Researcher: The target is RimM, a bacterial ribosome maturation factor, and the binder is a helical minibinder of 68 residues.

Target sequence: MSSLITIGRIIKPHGLTGELTVRPLTYSVERFNLLKKIYILKHNIPVEIHIEYFTPHGKNIIIKFTEFNDRDAVNTLKGLDLLIPAEESPPLEEGEYYFYQIIGLEVFTTDGSLIGRVTDIIETGSNDVYVVKKAGQKTGGSPSDRDISEYLIPAIEEVIREIDLKKNRIIIEPVEGLLE

Starting binder: SLKKKMAIFIIFLFESKDPKRLLKILRRAKKVLSEEKLEEFLEEVMELQEENPDEFEDEMEDILEEYV

Predicted structure:
């Protein structure tokens, strides 16, 4: 049995010939070139559809599926997720990860301290930034005021030391000032 | 959004000569400025970084003091 993962979300029709504006929910938009088939859920049943072409369009993509050839046909798809089986994800280059692989990982410093869990990823146009919700709350002592519940962790080589999907964790270098 | 601007700025800080110092200044800005003022501060510093990359590191703290 394969679990289906979301890689994009249909926003709206584009034009009159069956194109759709899609918000990508994957780490690399170029990996859509490796996909030929995608699933949508109709009445909770996966339905296979096929990519004819796509093109980047700002922060989104414009995609055309072979099964849908006019605006009325694709208007019914608005709001649907685009899904693939997790095990059929296209191969990524070393050091690349899908967002679904990163969301939920526990984050530790190199000294072994748990600092939180990844809850979101912010794309910046270059390196991504992981949003890490802090582990725990104020300590029982007299800490200085704790005002922020999240860290912003740049996904760059100077900071990310290890991503270990088997152990469900990320290890980071706690650069002075980054975690405060 | 403010969070996105913050994320972009943090990437820029790690391209600077002294990321640790700039992170300390950013931390202070987050503590003392309202959300609206913090956004304005970040916009001003990012604009300076684009125009005069060699100078923004020296001026970031002085700029913060004008917002405090």

Where does the binder sit?

Modeller: Its first two helices cover target strands bearing I122, V129, L152 and P154, and loops including N127, I156 and V175 to E180. Every residue we name above 100 is the target's. All structures and binding outcomes here are computed predictions, not measurements.

Researcher: The first step is K3→R, K20→R and R27→P. On helix 1, K3 touches I122 and pairs with E150. On helix 2, K20 meets V175 and E176, and R27 pairs with E180. What happens to binding?

Modeller: It likely stays put, so the parent sequence, our running best, is unchanged. R3 adds a salt bridge to D120, but R20 leaves E176, P27 cannot pair with E180, and contacts with L152 and L178 lapse elsewhere. Gains and losses may cancel.

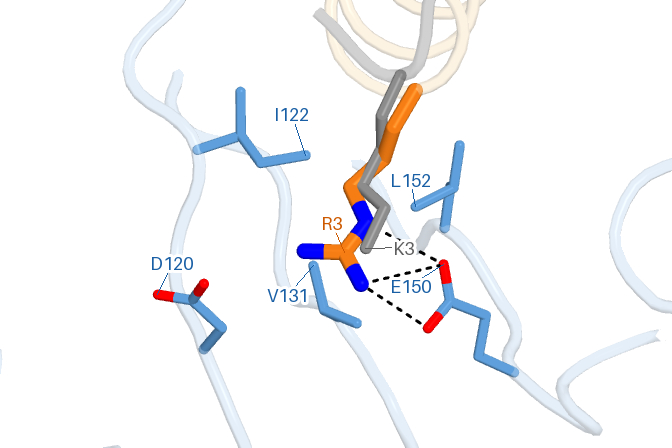
K3→R near D120, I122 and E150, with the old side chain gray, the new one orange and target residues blue. Throughout, dashed lines are the polar contacts of just the one model drawn; the text follows the consensus of the predictions, so the two can differ.

Researcher: Next come K5→L, I11→V and K20→S. K5 has no regular partner, I11 on helix 1 touches N127, V129 and P154, and K20 meets V175 and E176. True or false: this costs binding.

Modeller: False; a gain is predicted, and this becomes the parent sequence. L5 stays off the target, V11 keeps only N127, and S20 hydrogen-bonds to the E176 backbone. A short hydroxyl side chain may suit that loop, though no mutation can be credited separately.

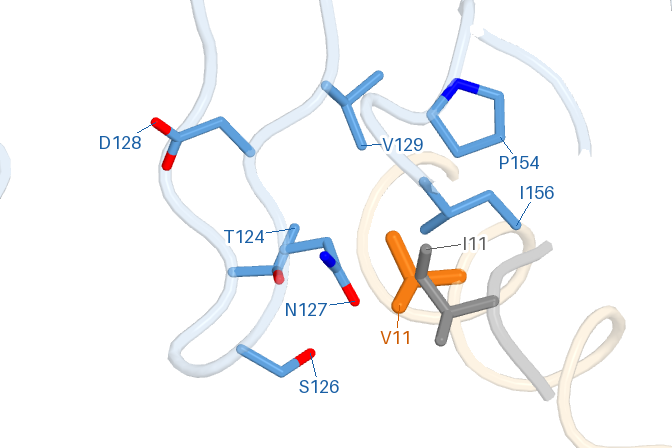
I11→V near N127, V129 and P154.

Researcher: I'm thinking about A7→Y with K24→H. A7 on helix 1 rests against I122 and V129, and K24 on helix 2 forms a salt bridge with E176. Worth it?

Modeller: Probably not; binding is predicted to fall sharply. No reliable bound arrangement emerges. Tyrosine may be too bulky for alanine's place, and histidine, mostly uncharged, would pair poorly with glutamate.

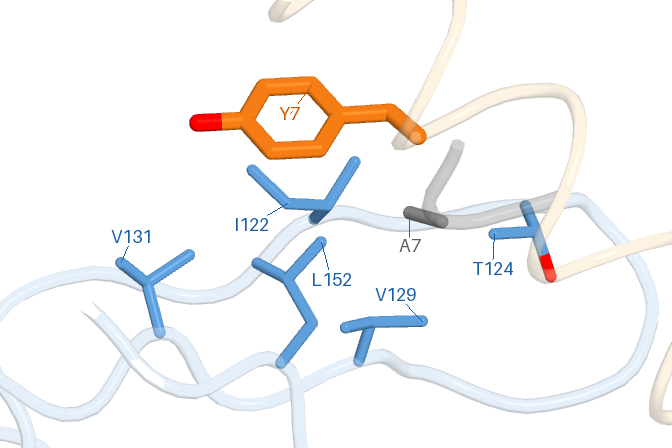
A7→Y near I122, V129 and L152.

Researcher: What happens with L23→R and E35→V? L23 on helix 2 lies against G177 and L178, while E35 on helix 3 has no lasting contact.

Modeller: Predicted binding drops steeply. R23 trades L178 for a hydrogen bond to the E176 backbone, S20 loses its own bond there, and V35 only grazes R146. A charged group probably replaces leucine's hydrophobic packing poorly.

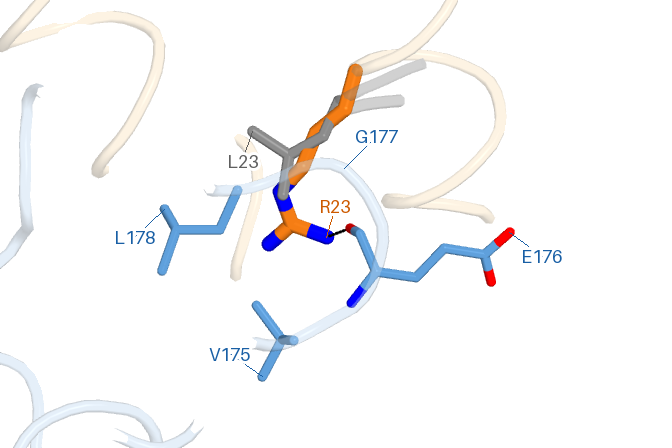
L23→R beside E176, G177 and L178.

Researcher: L2→I, E39→K and E66→K alter helices 1, 3 and 4, at positions outside the interface. True or false: binding suffers.

Modeller: False; it is expected to hold, and the parent sequence stays. The replacements also miss the target, which may explain why even charge reversals are tolerated.

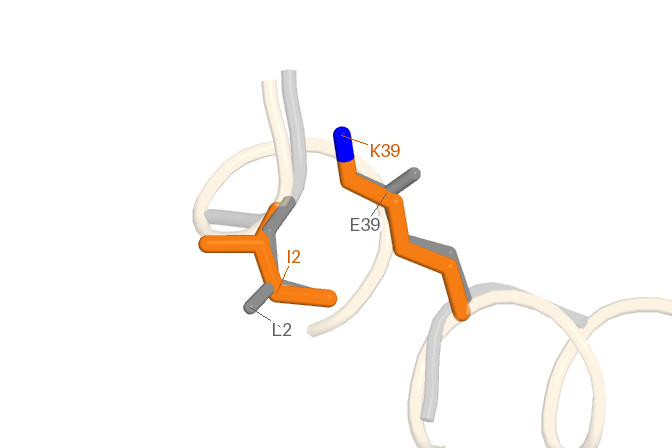
L2→I and E39→K, with no target residue near enough to draw.

Researcher: Are M6→I and A7→V worth making? On helix 1, M6 touches L152, and A7 touches I122 and V129.

Modeller: Probably not; a large loss is predicted. V7 reaches L152 as well, but I6 hardly meets it, and I8 and V11 lose T124 and N127. The branched side chains may prop the helix away from the target.

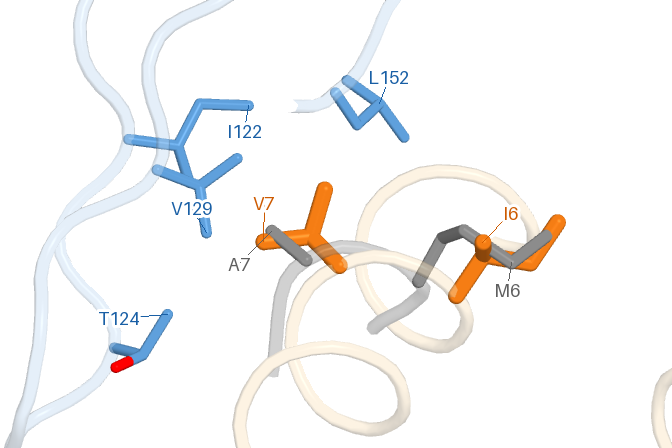
A7→V and M6→I near I122, V129 and L152.

Researcher: Now I10→M, F14→M and S20→Y. On helix 1, I10 covers L152 and P154, and F14 nestles among P154, I156, E158, V159, V175 and L178. S20 bonds to the E176 backbone. How does binding respond?

Modeller: It is predicted to go far down. M10 merely brushes the target, M14 retains only I156 and V175, and Y20 still hydrogen-bonds to E176. Flexible methionines probably fill this hydrophobic patch less well.

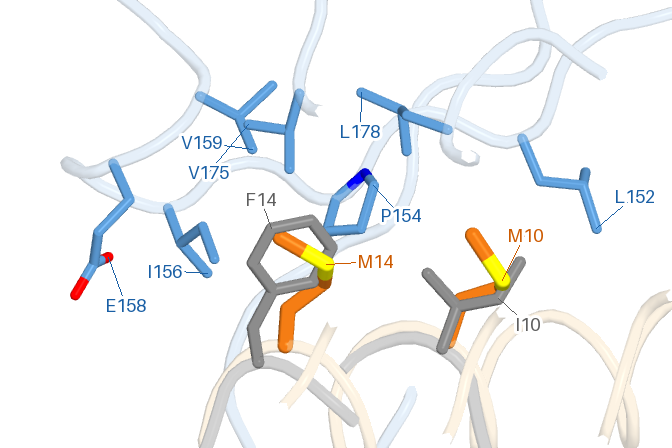
F14→M and I10→M near L152, P154, I156 and V175.

Researcher: F14→L takes the ring out of that patch, and R27→V removes the salt bridge to E180. True or false: binding is lost.

Modeller: True, some is, by the prediction. L14 reaches only P154 and I156, while V27 lies against G177 and E180. Leucine seems too short to span the patch, though V27 may contribute.

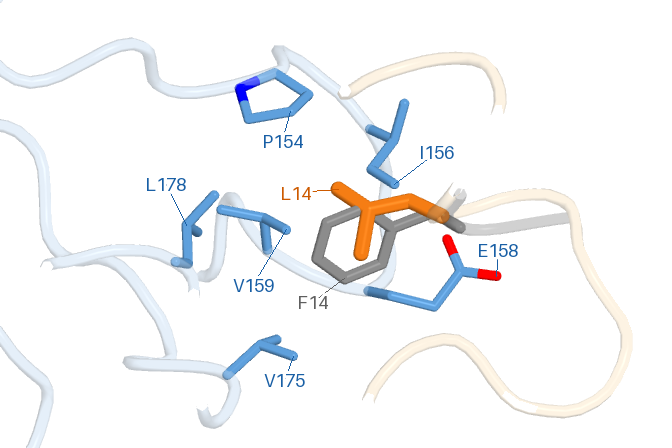
F14→L near P154, I156, V159 and L178.

Researcher: Consider A7→I, V11→H and E35→Y. A7 sits on I122 and V129, V11 meets N127, and E35 is free of the target. Worth trying?

Modeller: Probably not; modelled binding is much weaker. The binder has no dependable placement, so crowding by the larger residues at 7 and 11 is only an inference.

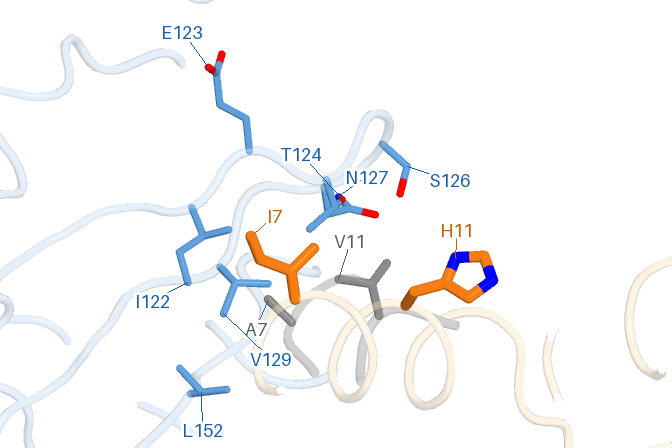
V11→H and A7→I laid onto the earlier design's pose, near I122, N127 and V129.

Researcher: What happens with K4→E and E35→Q? K4 on helix 1 leans on I122, and E35 has no partner.

Modeller: Binding is expected to stay level, and neither mutation is kept. E4 only skims I122, and Q35 stays clear. Lysine's contact here appears dispensable.

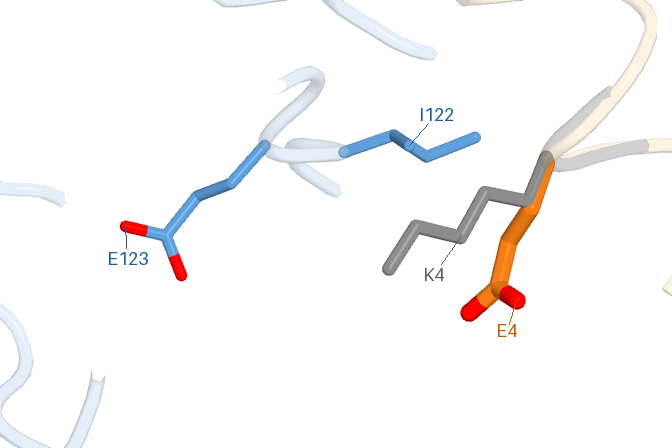
K4→E beside I122 and E123.

Researcher: Take A7→V, I8→N and R27→K. A7 contacts I122 and V129, its neighbour I8 contacts T124, and R27 pairs with E180. True or false: these weaken binding.

Modeller: True; the predicted loss is large, with no trustworthy complex. Lysine preserves the charge, so crowding at 7 or lost hydrophobic packing at 8 seems the likelier cause.

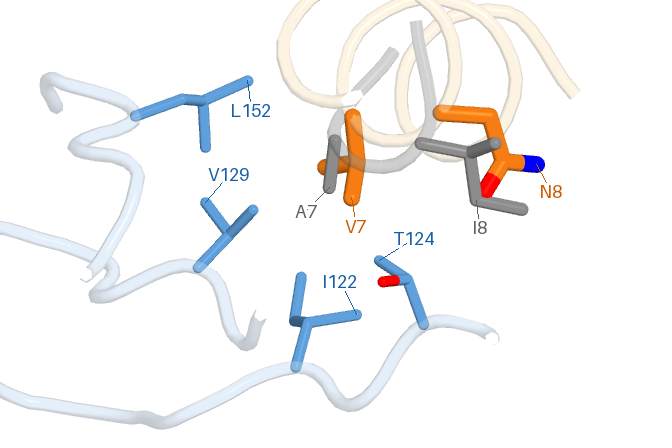
A7→V and I8→N near I122, T124 and V129.

Researcher: How about R27→N with S34→T? R27 has that salt bridge to E180, and S34 lies in a loop off the interface. Worth it?

Modeller: Probably, yes. A gain is predicted, and both join the parent sequence. N27 hydrogen-bonds to E180 and the G177 backbone, while T34 makes no regular contact. The compact amide may fit this target loop better than arginine, although its effect is not isolated.

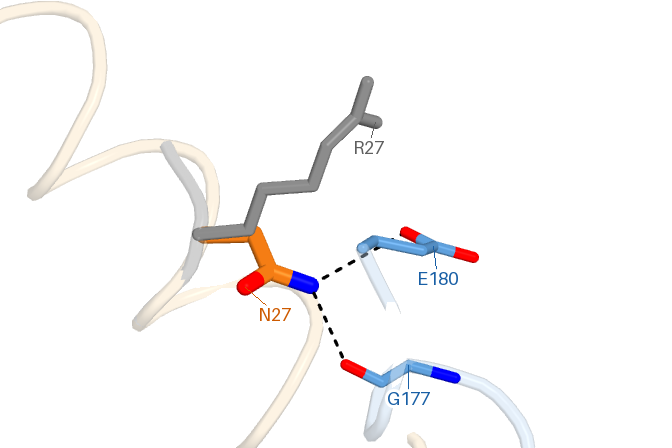
R27→N beside G177 and E180.

Researcher: What becomes of binding with V11→Y and L23→S? V11 touches N127, and L23 touches G177 and L178.

Modeller: It falls a long way in the prediction. Y11 adds V129, P154, I156 and a hydrogen bond to the D128 backbone. S23 bonds to the G177 backbone but abandons L178. S20 loses its bond, and binder D18 approaches the similarly charged E176. Lost packing and repulsion may outweigh the additions.

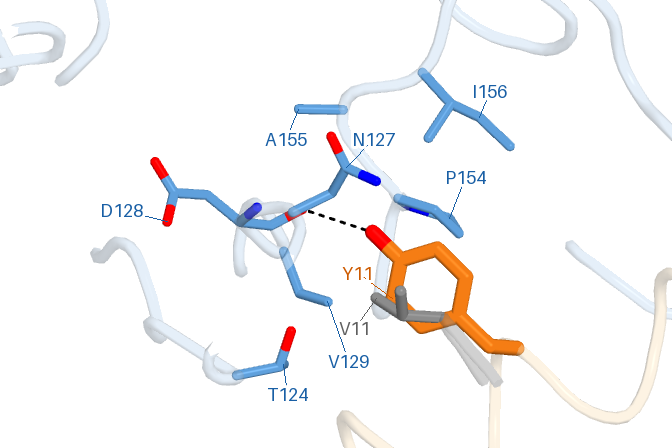
V11→Y near N127, D128, V129 and P154.

Researcher: F9→L is on helix 1, D18→N in a loop and V45→S on helix 3. None of the original residues steadily meets the target. True or false: they cost binding.

Modeller: False; predicted binding is retained, and the parent sequence stands. K3 picks up L152, but the new residues remain outside the interface, which probably explains the indifference.

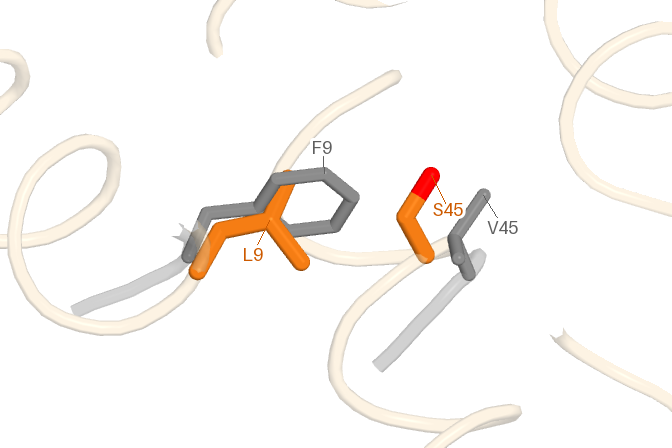
F9→L and V45→S, with no target residue close enough to show.

Researcher: I'm considering A7→I, S20→E and K30→Q. A7 meets I122 and V129, S20 bonds to E176, and K30 on helix 2 grazes E180. Worthwhile?

Modeller: Probably not; computed binding drops heavily, leaving no convincing docked position. Isoleucine may crowd the strands, while glutamate loses serine's hydroxyl and could repel E176.

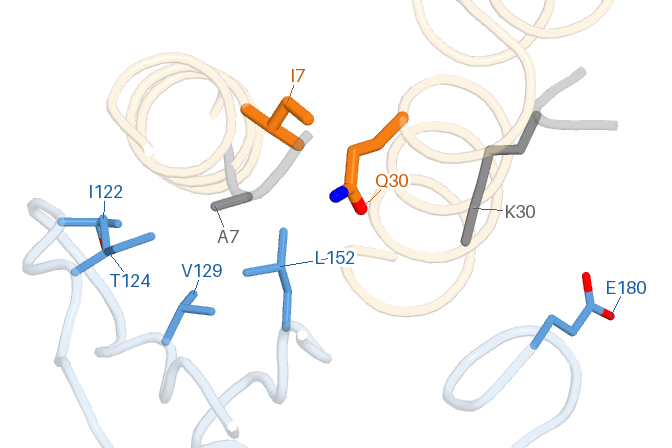
A7→I and K30→Q, with I122, V129 and E180.

Researcher: What happens with I8→M, V11→K and F14→Q? I8 touches T124, V11 touches N127, and F14 fills the patch around I156.

Modeller: A severe loss is predicted, and the contacts are too uncertain to read. Polar glutamine probably cannot replace the ring, and lysine may bring charge too near hydrophobic residues.

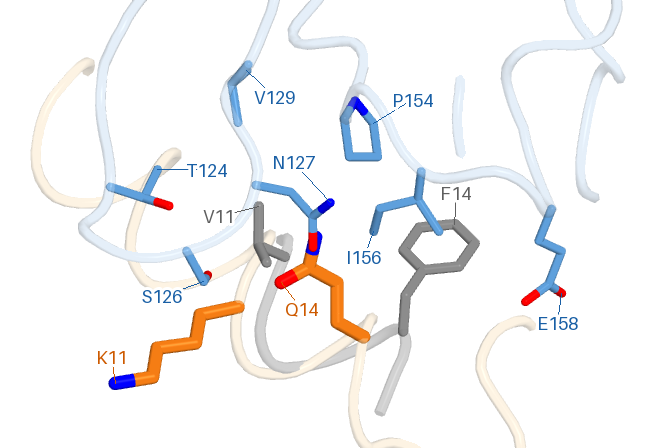
F14→Q and V11→K laid onto the earlier design's pose, near N127, P154 and I156.

Researcher: Take I10→E, F14→N and K24→R. I10 covers L152 and P154, F14 occupies its patch, and K24 pairs with E176. True or false: binding declines.

Modeller: True; it is predicted to decline greatly, with no settled binding mode. Arginine conserves the charge, so the likelier problem is burying charged and polar groups against a hydrophobic surface.

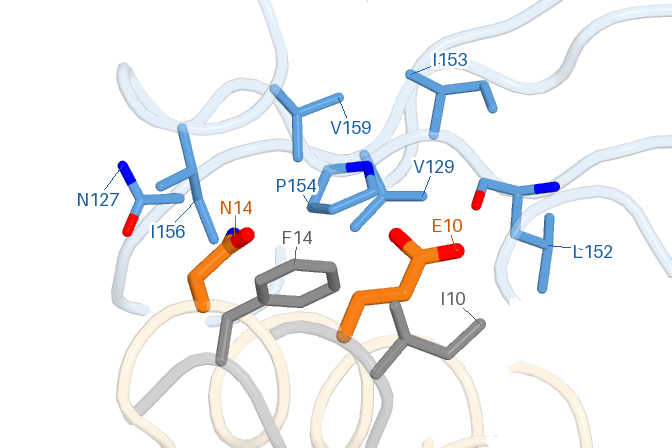
F14→N and I10→E laid onto the earlier design's pose, near L152, P154 and I156.

Researcher: Which design comes out best overall?

Modeller: The one carrying K5→L, I11→V, K20→S, R27→N and S34→T. It is predicted to bind far better than the start, with a confidently modelled interface.

Final binder: SLKKLMAIFIVFLFESKDPSRLLKILNRAKKVLTEEKLEEFLEEVMELQEENPDEFEDEMEDILEEYV

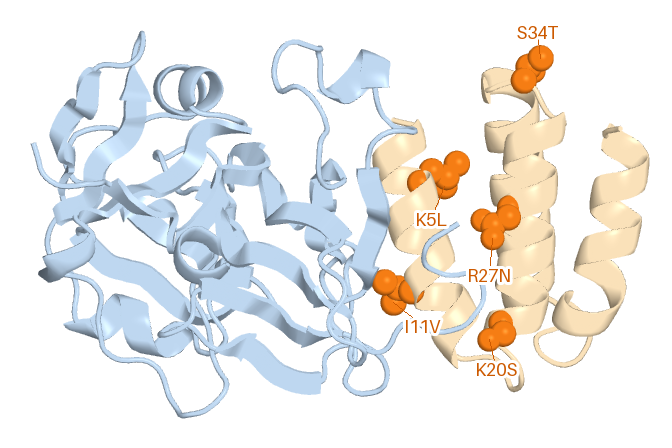
The final complex, with the target pale blue, the binder pale orange and side chains that differ from the start as orange spheres.

Researcher: So what does this target want from a binder?

Modeller: The mutations came in groups, so individual preferences are inferred. On helix 1, the predictions favor tiny A7 against I122 and V129, hydrophobic I8 on T124, I10 over L152 and P154, compact V11 by N127, and aromatic F14 spanning the patch from P154 to L178. At the edge, a positive residue at 3 pairs with E150.

On helix 2, they favor short hydrogen-bond donors, S20 and N27, facing the backbone of E176 and G177. Between them, hydrophobic L23 meets L178 and K24 pairs with E176.

They disfavor anything larger than alanine at 7, bulky or charged residues at 11, giving up the ring at 14, and polar replacements at 10 or 23. Steps confined to positions off the interface make little predicted difference.